The target is BOLA2, a small plant protein of the BolA family. The site addressed here joins one face of its N-terminal helix to neighboring loops, a strand and a stretch near the C-terminus.

Target sequence: MVTKEQVEASLTSKLKPIHLEVIDISGGCGSSFEVEVVSEQFEGKRLLERHRMVNAALEEEMKEIHALSIKKAQTPQQWKPPSQDSATLTKDA

Starting binder, an antibody Fv: VH: QVQLVQSGAEVKKPGSSVKVSCKASGYTYGSNYVSWVRQAPGQGLEWMGRIFPSYIFTQYAQKFQGRVTITADKSTSTAYMELSSLRSEDTAVYYCARGPFYTNPNNDEEYWGQGTTVTVSS VL: QSVLTQPPSASGTPGQRVTISCSGSSSKIALLDINWYQQLPGTAPKLLIYDNDERPRGVPDRFSGSKSGTSASLAISGLQSEDEADYYCAAWDVSAKEFVFGGGIKLTVL

This is the structural model for those sequences.
């Protein structure tokens, strides 16, 4: 049984994302996941190649899960963080 | 090669703020982050937060959320950490550290500043 | 509240091999990529090991990292008096979205 934490760990280790969201969309059964990944490793990569990189990072987990939905596979330059106050803002010094 | 130089020691009163600078030379901030770590006397290391200067993106430890502000100036290769509402428990050495976290799996270099002593006393 | 737990101290004699441990709450350490830091007295920390077992340039190969099941280890072979320092394990906590240090372990060299 694949956990959300296992998916998070594999994506973090292989893709070193600055933003990662993992949702078990199977109601906690560990059979279907939705992911958002923001990584500098996606620079210069077309969308298909980025999806292949995500699937490769989850090679072991893909042996047991039924579906993976990649909601975002973006570079940091493409990514607009959700509207947040002090946590994501920087100021000129 | 790469050097991080921090601002000098500070003595502060409770309730005030302190802003520590960390200037890098010999390395670009393109895909790098700067972290802030503190160490109270006789205590362990405590991560405060980090900034990715190229993306205007900052993350903070839960403990410091609301009191710490980390900023960067790419044109001068300088990062800043400001801690507000100071208490005696904030007396510590404050370090900046720089490494290409999450950017290149084969880049293994991490650099630390010399530390900045902040003393909070009445 | 400690994601990473270390014993407070360890000791060894010159030339010996010592192993310094780091454990996680429950069995979560298996999911973390562990870094190791050395802090000599009066100095800034220095990265010794990243991603469980990788050694940065300039770190002697007598320092090695490993992770097994519920714990991570730093091994120091050919122990030298200069290795007397505090040693910290550390990791990025993915769910909390923050970096965490273990409490540190003071290594004494006889």
């Amino acid at each position: 049984m694949v956990t959300k934490e296992q998916v998070e760990a594999s994506l973090t280790s292989k893709l070193k994302p600055i933003h990662l969201e993992v949702i078990d969309i199977s109601g906690g059964c560990g059979s279907s996941f939705e992911v958002e990944v923001v990584s500098e490793q996606f620079e210069g990569k077309r969308l298909l190649e980025r999806h292949r990189m995500v699937n490769a990072a989850l090679e072991e987990e893909m042996k047991e899960i039924h579906a993976l939905s990649i909601k975002k596979a973006q570079t940091p330059q493409q990514w607009k963080p959700p509207s947040q106050d002090s946590a994501t803002l920087t100021k000129d010094a | 090669q790469v050097q991080l130089v921090q601002s000098g020691a500070e003595v502060k009163k409770p309730g005030s703020s302190v802003k520590v600078s960390c200037k890098a030379s010999g390395y670009t901030y393109g895909s790098n982050y700067v972290s802030w770590v503190r160490q109270a006397p006789g205590q362990g290391l405590e991560w405060m937060g980090r900034i990715f200067p190229s993306y205007i993106f900052t993350q903070y430890a839960q403990k410091f959320q609301g009191r710490v502000t980390i900023t960067a100036d790419k044109s001068t290769s300088t990062a800043y950490m400001e801690l507000s509402s100071l208490r005696s428990e904030d007396t510590a050495v404050y370090y900046c550290a720089r490494g290409p976290f999450y950017t290149n799996p084969n880049n293994d270099e991490e650099y630390w500043g010399q530390g900045t002593t902040v003393t909070v006393s009445s | 509240q400690s994601v990473l737990t270390q014993p407070p101290s360890a000791s060894g004699t010159p030339g010996q091999r010592v192993t310094i441990s780091c454990s996680g709450s429950s069995s979560k350490i298996a999911l973390l990529d562990i870094n190791w830091y050395q802090q000599l007295p009066g100095t800034a920390p220095k990265l010794l090991i990243y991603d469980n077992d990788e050694r940065p340039r300039g770190v002697p190969d007598r320092f090695s990292g490993s992770k097994s099941g519920t714990s991570a280890s730093l091994a120091i072979s050919g122990l030298q008096s200069e290795d007397e320092a505090d040693y910290y394990c550390a990791a990025w906590d993915v769910s909390a979205k923050e970096f965490v240090f273990g409490g540190g372990i003071k290594l004494t060299v006889l």

Binder residues carry the prefix H: or L: for the heavy or light chain and are numbered sequentially along each chain. Residues without a prefix belong to the target. All structures and outcomes below were predicted by a model, and none has been tested experimentally.

At the start, the light chain lay along the helix from Glu5 to Ser13 and reached Lys16 just beyond it. The heavy chain covered Ile18, Glu40 and the area around Pro76 and Trp79. Each design made one substitution in the reference, meaning the best design so far, and was compared with it.

## Design 1: H:Thr103 to asparagine

Asparagine in place of H:Thr103, in CDR-H3, left predicted binding essentially unchanged, and the starting Fv remained the reference. Threonine had only grazed Gln41, and in a shifted pose asparagine grazed Glu40. Trading one small polar side chain for another probably mattered little because neither was closely engaged.

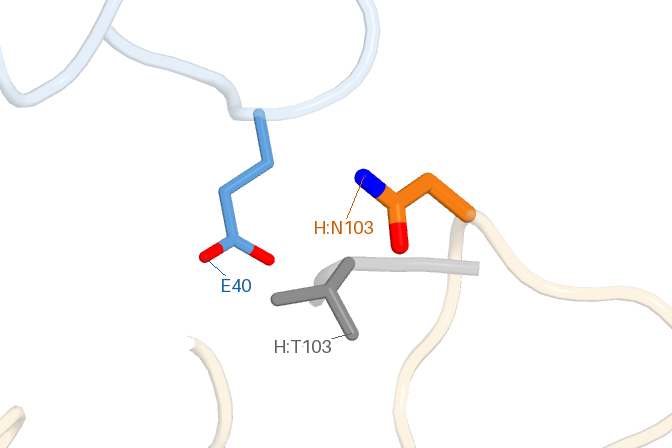
Asparagine (orange) in place of H:Thr103 (gray), with the target's Glu40 in blue and the old binder overlaid on the new pose. Each close-up shows one of several predicted models, with close polar atoms joined by dashes; the text follows the consensus of the predictions, so the two can differ.

## Design 2: L:Asp33 to tyrosine

With tyrosine in place of L:Asp33, in CDR-L1, the design ranked far worse. Aspartate had rested against Ser13 and hydrogen-bonded to it. The model could not place the new binder reliably, so there were no new contacts to interpret. A bulky aromatic ring may be a poor replacement for a short acid so close to the helix.

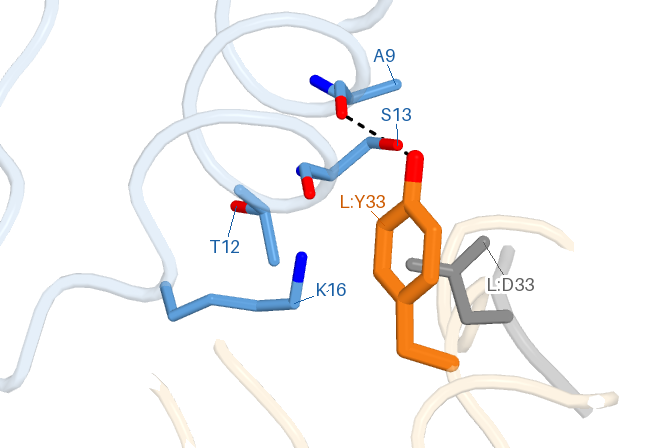
Tyrosine in place of L:Asp33, with Ala9, Thr12, Ser13 and Lys16.

## Design 3: L:Asp33 to serine

Serine in place of L:Asp33 sent computed binding sharply down. Again, no trustworthy pose emerged. Serine is small and can form hydrogen bonds, so bulk alone could not explain both results. The position seemed to need aspartate's reach toward Ser13, its negative charge, or both.

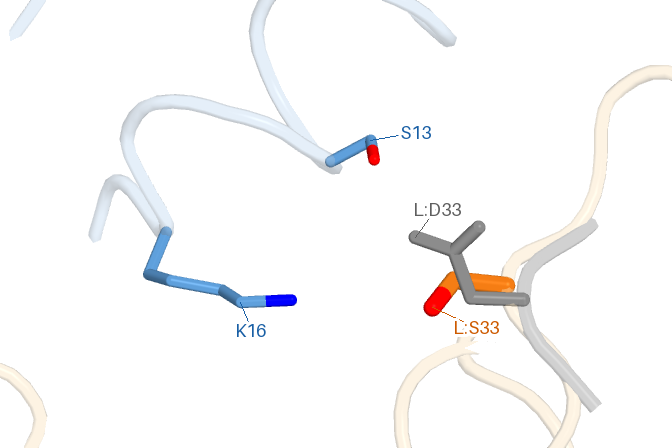
Serine in place of L:Asp33, with Ser13 and Lys16.

## Design 4: H:Ser31 to threonine

Threonine in place of H:Ser31, in CDR-H1, reduced predicted binding. Both residues merely brushed Glu40, but the pose moved. H:Tyr33 gained packing and a backbone hydrogen bond at Ile18, and H:Phe52 reached Pro76, while H:Tyr55 lost its hydrogen bond and packing with Glu40. The cost may have come from this rearrangement, since the contact at position 31 itself offered no explanation.

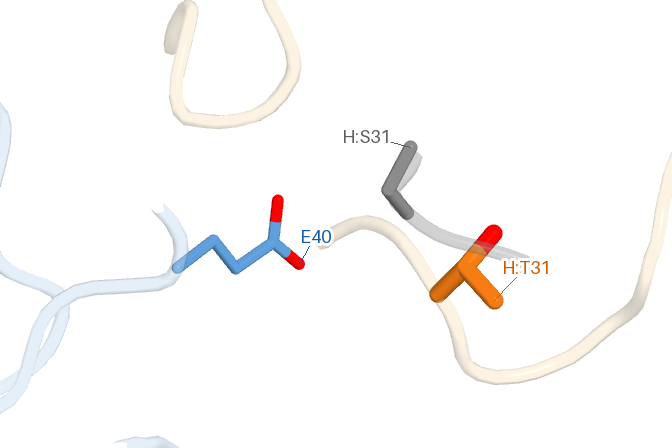
Threonine in place of H:Ser31, with Glu40.

## Design 5: H:Tyr55 to valine

Valine in place of H:Tyr55, in CDR-H2, improved predicted binding, and this design became the reference. Tyrosine had hydrogen-bonded to Glu40 and lain against Glu40, Pro76 and Gln77. Valine instead met Pro76 and Pro81, whose nonpolar rings suit a compact hydrophobic side chain.

As the binder resettled, H:Phe52 gained contact with Glu40 and Pro76, and H:Tyr33 took over from H:Phe57 against Ile18. The smaller residue probably let its neighbors fit more closely, outweighing the lost hydrogen bond.

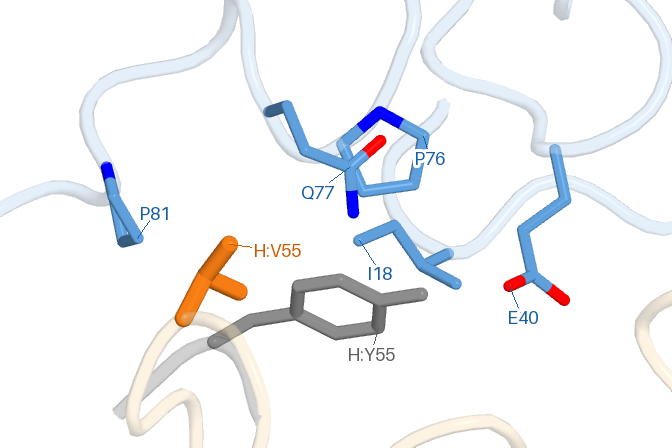
Valine in place of H:Tyr55, with Ile18, Glu40, Pro76, Gln77 and Pro81.

## Design 6: H:Phe57 to leucine

The design with leucine in place of H:Phe57, also in CDR-H2, ranked about the same and was not carried forward. Leucine kept the contact with Trp79 and added Ile18, while a shift in pose removed the hydrogen bond from H:Thr58 to Gln84. A nonpolar side chain seemed sufficient beside Trp79, even without an aromatic ring.

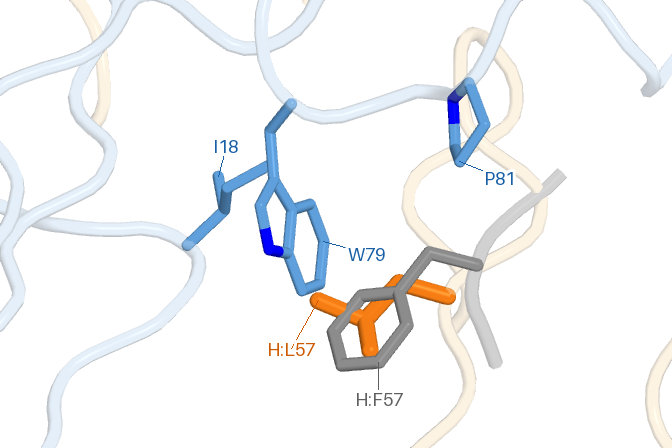
Leucine in place of H:Phe57, with Ile18, Trp79 and Pro81.

## Design 7: H:Val55 to phenylalanine

Computed binding went down with phenylalanine in place of H:Val55. The ring touched Pro76 and Gln77, as tyrosine had, and gave up Pro81. The pose shifted, taking H:Tyr33 off Ile18 and H:Phe52 off Glu40 and Pro76. These were the contacts that had arrived with valine, which supported the idea that a large ring here holds its neighbors away from the target.

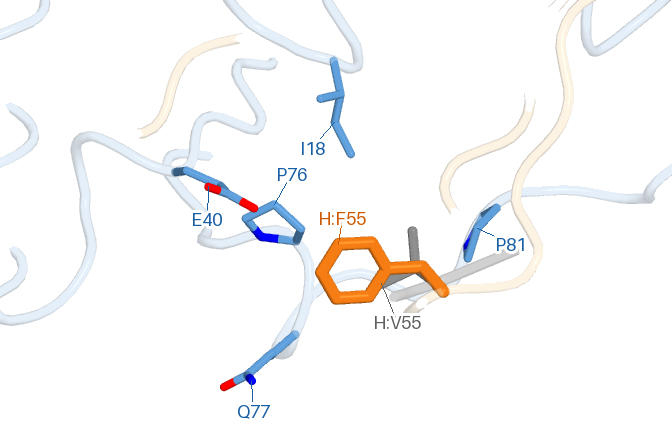
Phenylalanine in place of H:Val55, with Ile18, Glu40, Pro76, Gln77 and Pro81.

## Design 8: L:Leu31 to threonine

Threonine in place of L:Leu31, in CDR-L1, made the Fv less likely to bind, by the model. Leucine had spanned Glu5, Gln6 and Ala9 on the helix, whereas the shorter, more polar threonine reached only Ala9. The altered pose brought gains elsewhere, including a salt bridge from L:Lys97 to Glu21, and losses such as H:Tyr33 against Ile18. Thinner coverage of the helix was a plausible cause of the decline.

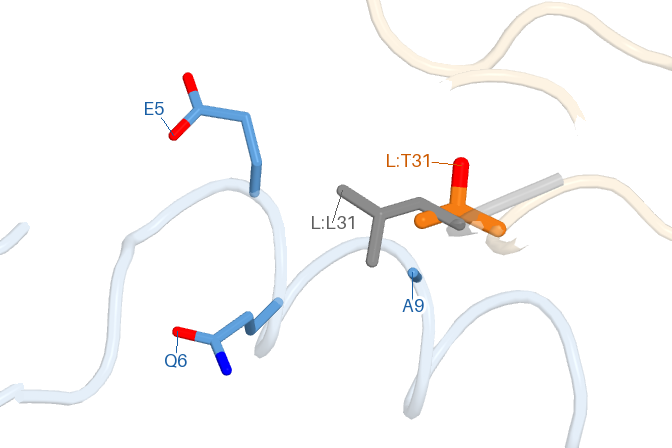
Threonine in place of L:Leu31, with Glu5, Gln6 and Ala9.

## Design 9: L:Asp51 to tryptophan

Tryptophan in place of L:Asp51, in CDR-L2, was expected to reduce affinity greatly. Aspartate had formed a salt bridge with Lys16. Tryptophan lay against that lysine but had no charge to offer it. The binder also moved, separating H:Phe52 from Glu40 and L:Leu31 from Gln6. A salt bridge gained between L:Lys97 and Glu21 did not make up the difference, suggesting that charge pairing mattered particularly at Lys16.

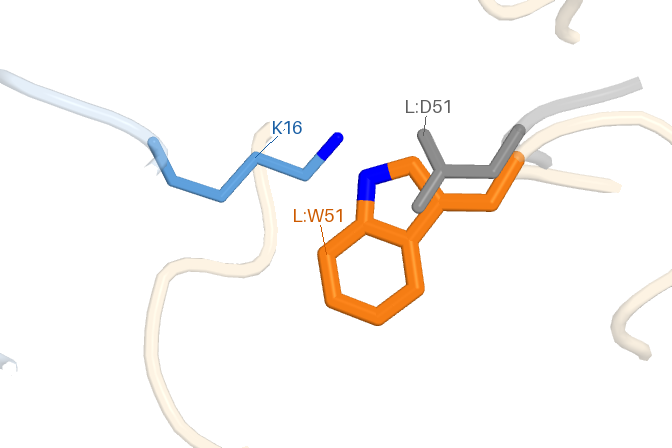
Tryptophan in place of L:Asp51, with Lys16.

## Design 10: L:Leu31 to alanine

With alanine in place of L:Leu31, predicted binding fell steeply. Its methyl group lost Glu5 and Gln6 and scarcely reached Ala9, and in the shifted pose H:Val55 came away from Pro76. The drop was larger than with threonine, as would be expected if this position needed enough nonpolar bulk to cover the helix.

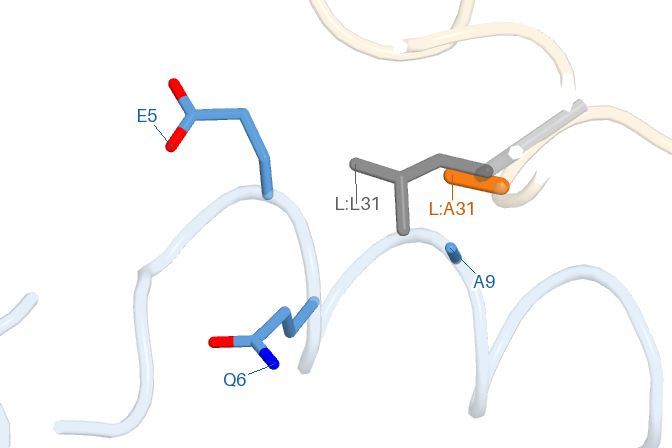
Alanine in place of L:Leu31, with Glu5, Gln6 and Ala9.

## Design 11: H:Val55 to alanine

Alanine in place of H:Val55 ranked worse. It lost Pro76 and kept only a glancing contact with Pro81, although H:Tyr33 gained a hydrogen bond to the backbone of Ile18. The benefit of a smaller residue apparently had a limit, because the side chain still had to reach the prolines.

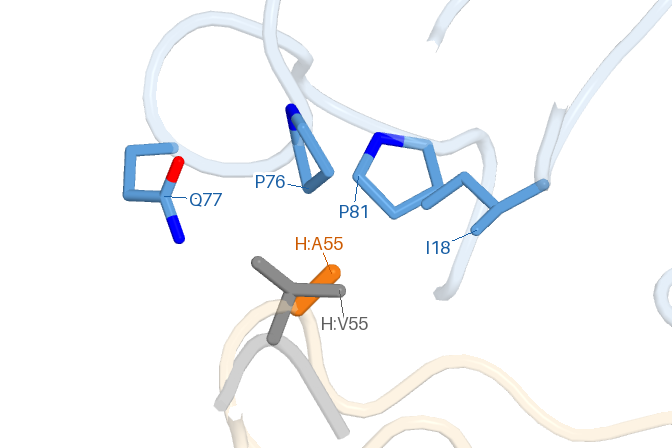
Alanine in place of H:Val55, with Ile18, Pro76, Gln77 and Pro81.

## Design 12: L:Asp33 to isoleucine

Isoleucine in place of L:Asp33 left the Fv far less likely to bind, by the model. In the current reference, this aspartate formed a salt bridge with Lys16 as well as its hydrogen bond to Ser13. An isoleucine side chain can make neither, which probably explained the loss, though the new pose was too uncertain to read.

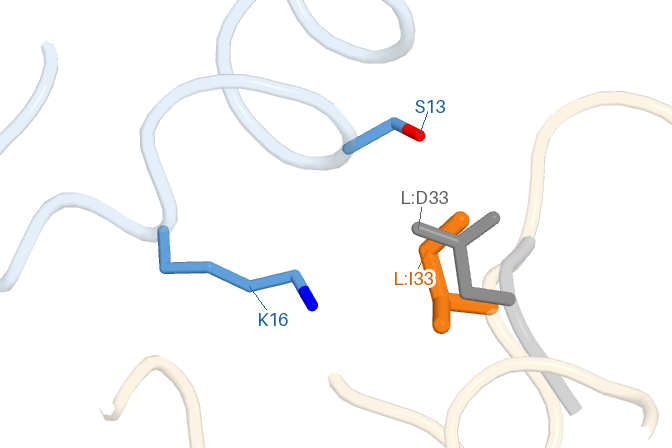
Isoleucine in place of L:Asp33, with Ser13 and Lys16.

## Design 13: L:Asp33 to lysine

Predicted binding was greatly reduced by lysine in place of L:Asp33. The model found no dependable arrangement for the complex. In the reference geometry, the substitution would remove the carboxylate serving Ser13 and put a long, positive side chain near Lys16, so repulsion may have replaced attraction.

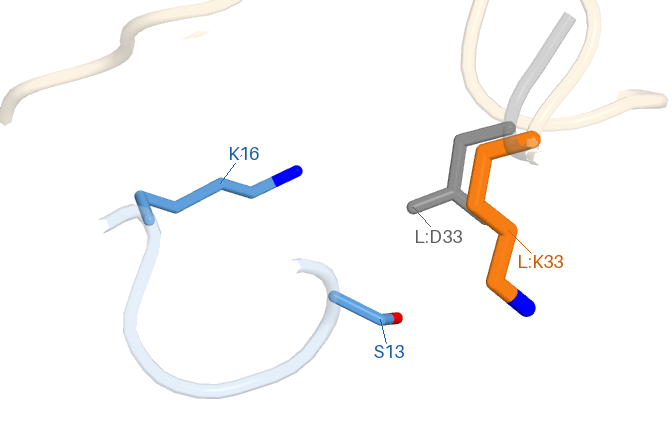
Lysine in place of L:Asp33, with Ser13 and Lys16.

## Design 14: H:Phe52 to tryptophan

Tryptophan in place of H:Phe52, in CDR-H2, lowered computed binding. It touched the same residues as phenylalanine: Ile18, Glu40 and Pro76. The pose changed, however, and while H:Tyr33 gained a hydrogen bond to the Ile18 backbone, H:Val55 lost Pro76, H:Thr58 lost Gln84 and L:Leu31 lost Gln6. Making room for the larger ring seemed to disturb the fit of both chains.

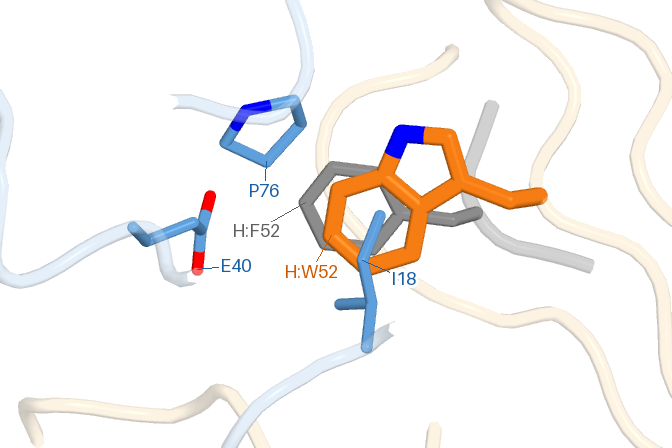
Tryptophan in place of H:Phe52, with Ile18, Glu40 and Pro76.

## Design 15: H:Val55 to threonine

Threonine in place of H:Val55 was expected to reduce affinity. It held on to Pro81 but lost Pro76, and the hydrogen bond gained from H:Tyr33 to the Ile18 backbone again did not compensate. Threonine has nearly the shape of valine, with a hydroxyl replacing one methyl group, so nonpolar character probably mattered here as well as size.

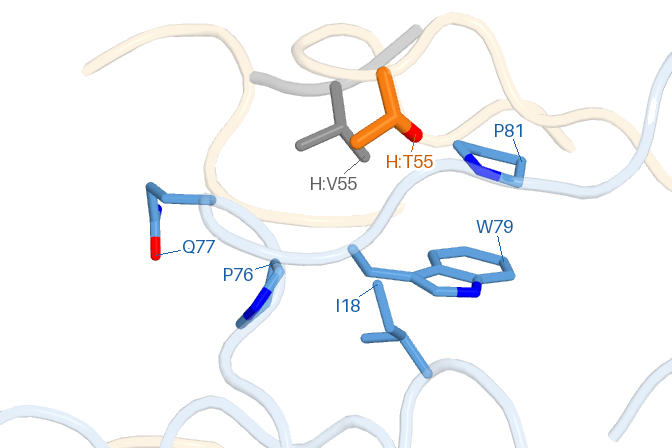
Threonine in place of H:Val55, with Ile18, Pro76, Gln77, Trp79 and Pro81.

## Design 16: L:Asp33 to asparagine

With asparagine in place of L:Asp33, the design ranked far worse. Asparagine only skimmed Ala9 and Ser13, making neither the hydrogen bond to Ser13 nor the salt bridge with Lys16. Because it is about the size of aspartate but neutral, this was the clearest sign that the position depended on negative charge, which every replacement tried there had lacked.

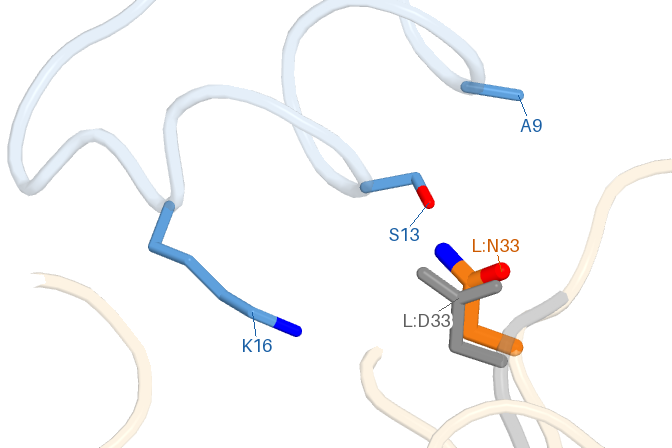
Asparagine in place of L:Asp33, with Ala9, Ser13 and Lys16.

## Design 17: L:Leu31 to isoleucine

Computed binding went up with isoleucine in place of L:Leu31, making this design the reference. Isoleucine covered Glu5, Gln6 and Ala9 just as leucine had, but the pose adjusted. L:Lys28 formed a salt bridge with Glu5, and L:Val94 came to rest against the same residue. In exchange, L:Asp93 brought its negative charge close to Glu5, and H:Thr58 lost its hydrogen bond to Gln84. Isoleucine keeps leucine's nonpolar volume but branches nearer the backbone, which may have seated the light chain better on the helix.

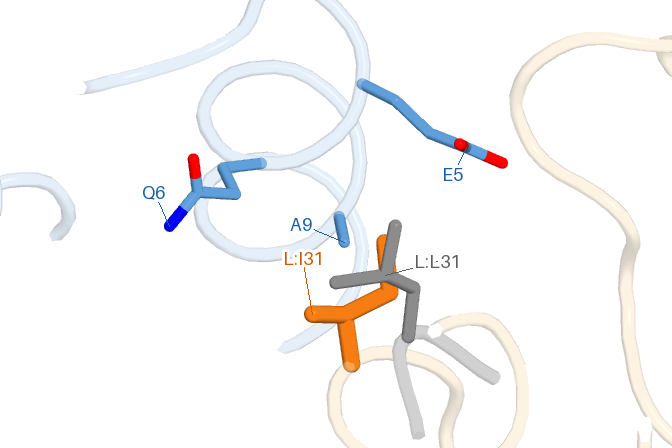
Isoleucine in place of L:Leu31, with Glu5, Gln6 and Ala9.

## The final design

Design 17 was the best overall, carrying valine in place of H:Tyr55 and isoleucine in place of L:Leu31. It ranked far better than the starting Fv, and its interface was predicted with confidence.

Final sequence: VH: QVQLVQSGAEVKKPGSSVKVSCKASGYTYGSNYVSWVRQAPGQGLEWMGRIFPSVIFTQYAQKFQGRVTITADKSTSTAYMELSSLRSEDTAVYYCARGPFYTNPNNDEEYWGQGTTVTVSS VL: QSVLTQPPSASGTPGQRVTISCSGSSSKIAILDINWYQQLPGTAPKLLIYDNDERPRGVPDRFSGSKSGTSASLAISGLQSEDEADYYCAAWDVSAKEFVFGGGIKLTVL

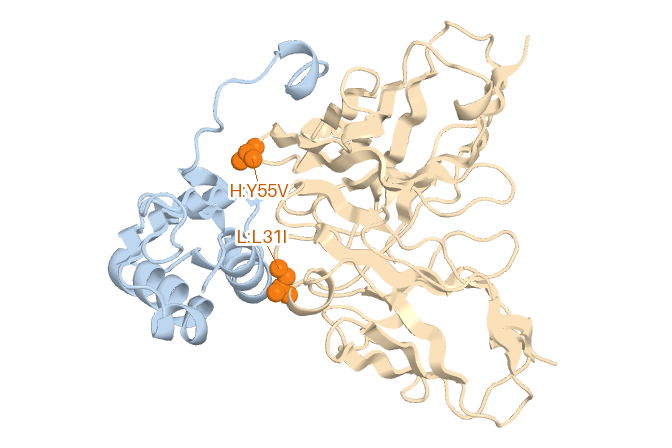
The final complex, with the target in pale blue, the binder in pale orange and the substituted side chains H:Val55 and L:Ile31 as orange spheres.

## What this target wants from a binder

The predictions most strongly favored acidic side chains facing Lys16. L:Asp33 and L:Asp51 both formed salt bridges with it, and L:Asp33 also hydrogen-bonded to Ser13. Along the helix, they favored a substantial aliphatic residue over Glu5, Gln6 and Ala9, with L:Ile31 the best of those tried.

On the heavy chain, they favored nonpolar side chains of suitable size. Compact H:Val55 sat against Pro76 and, in the final pose, Trp79, apparently leaving room for H:Phe52 to span Ile18, Glu40 and Pro76. H:Phe57 and H:Thr103 were more forgiving, accepting leucine and asparagine respectively.

By the model, the changes to avoid were removing either negative charge near Lys16, shortening the side chain at L:31, enlarging H:Phe52 to tryptophan or H:Ser31 to threonine, and making H:55 aromatic, polar or as small as alanine.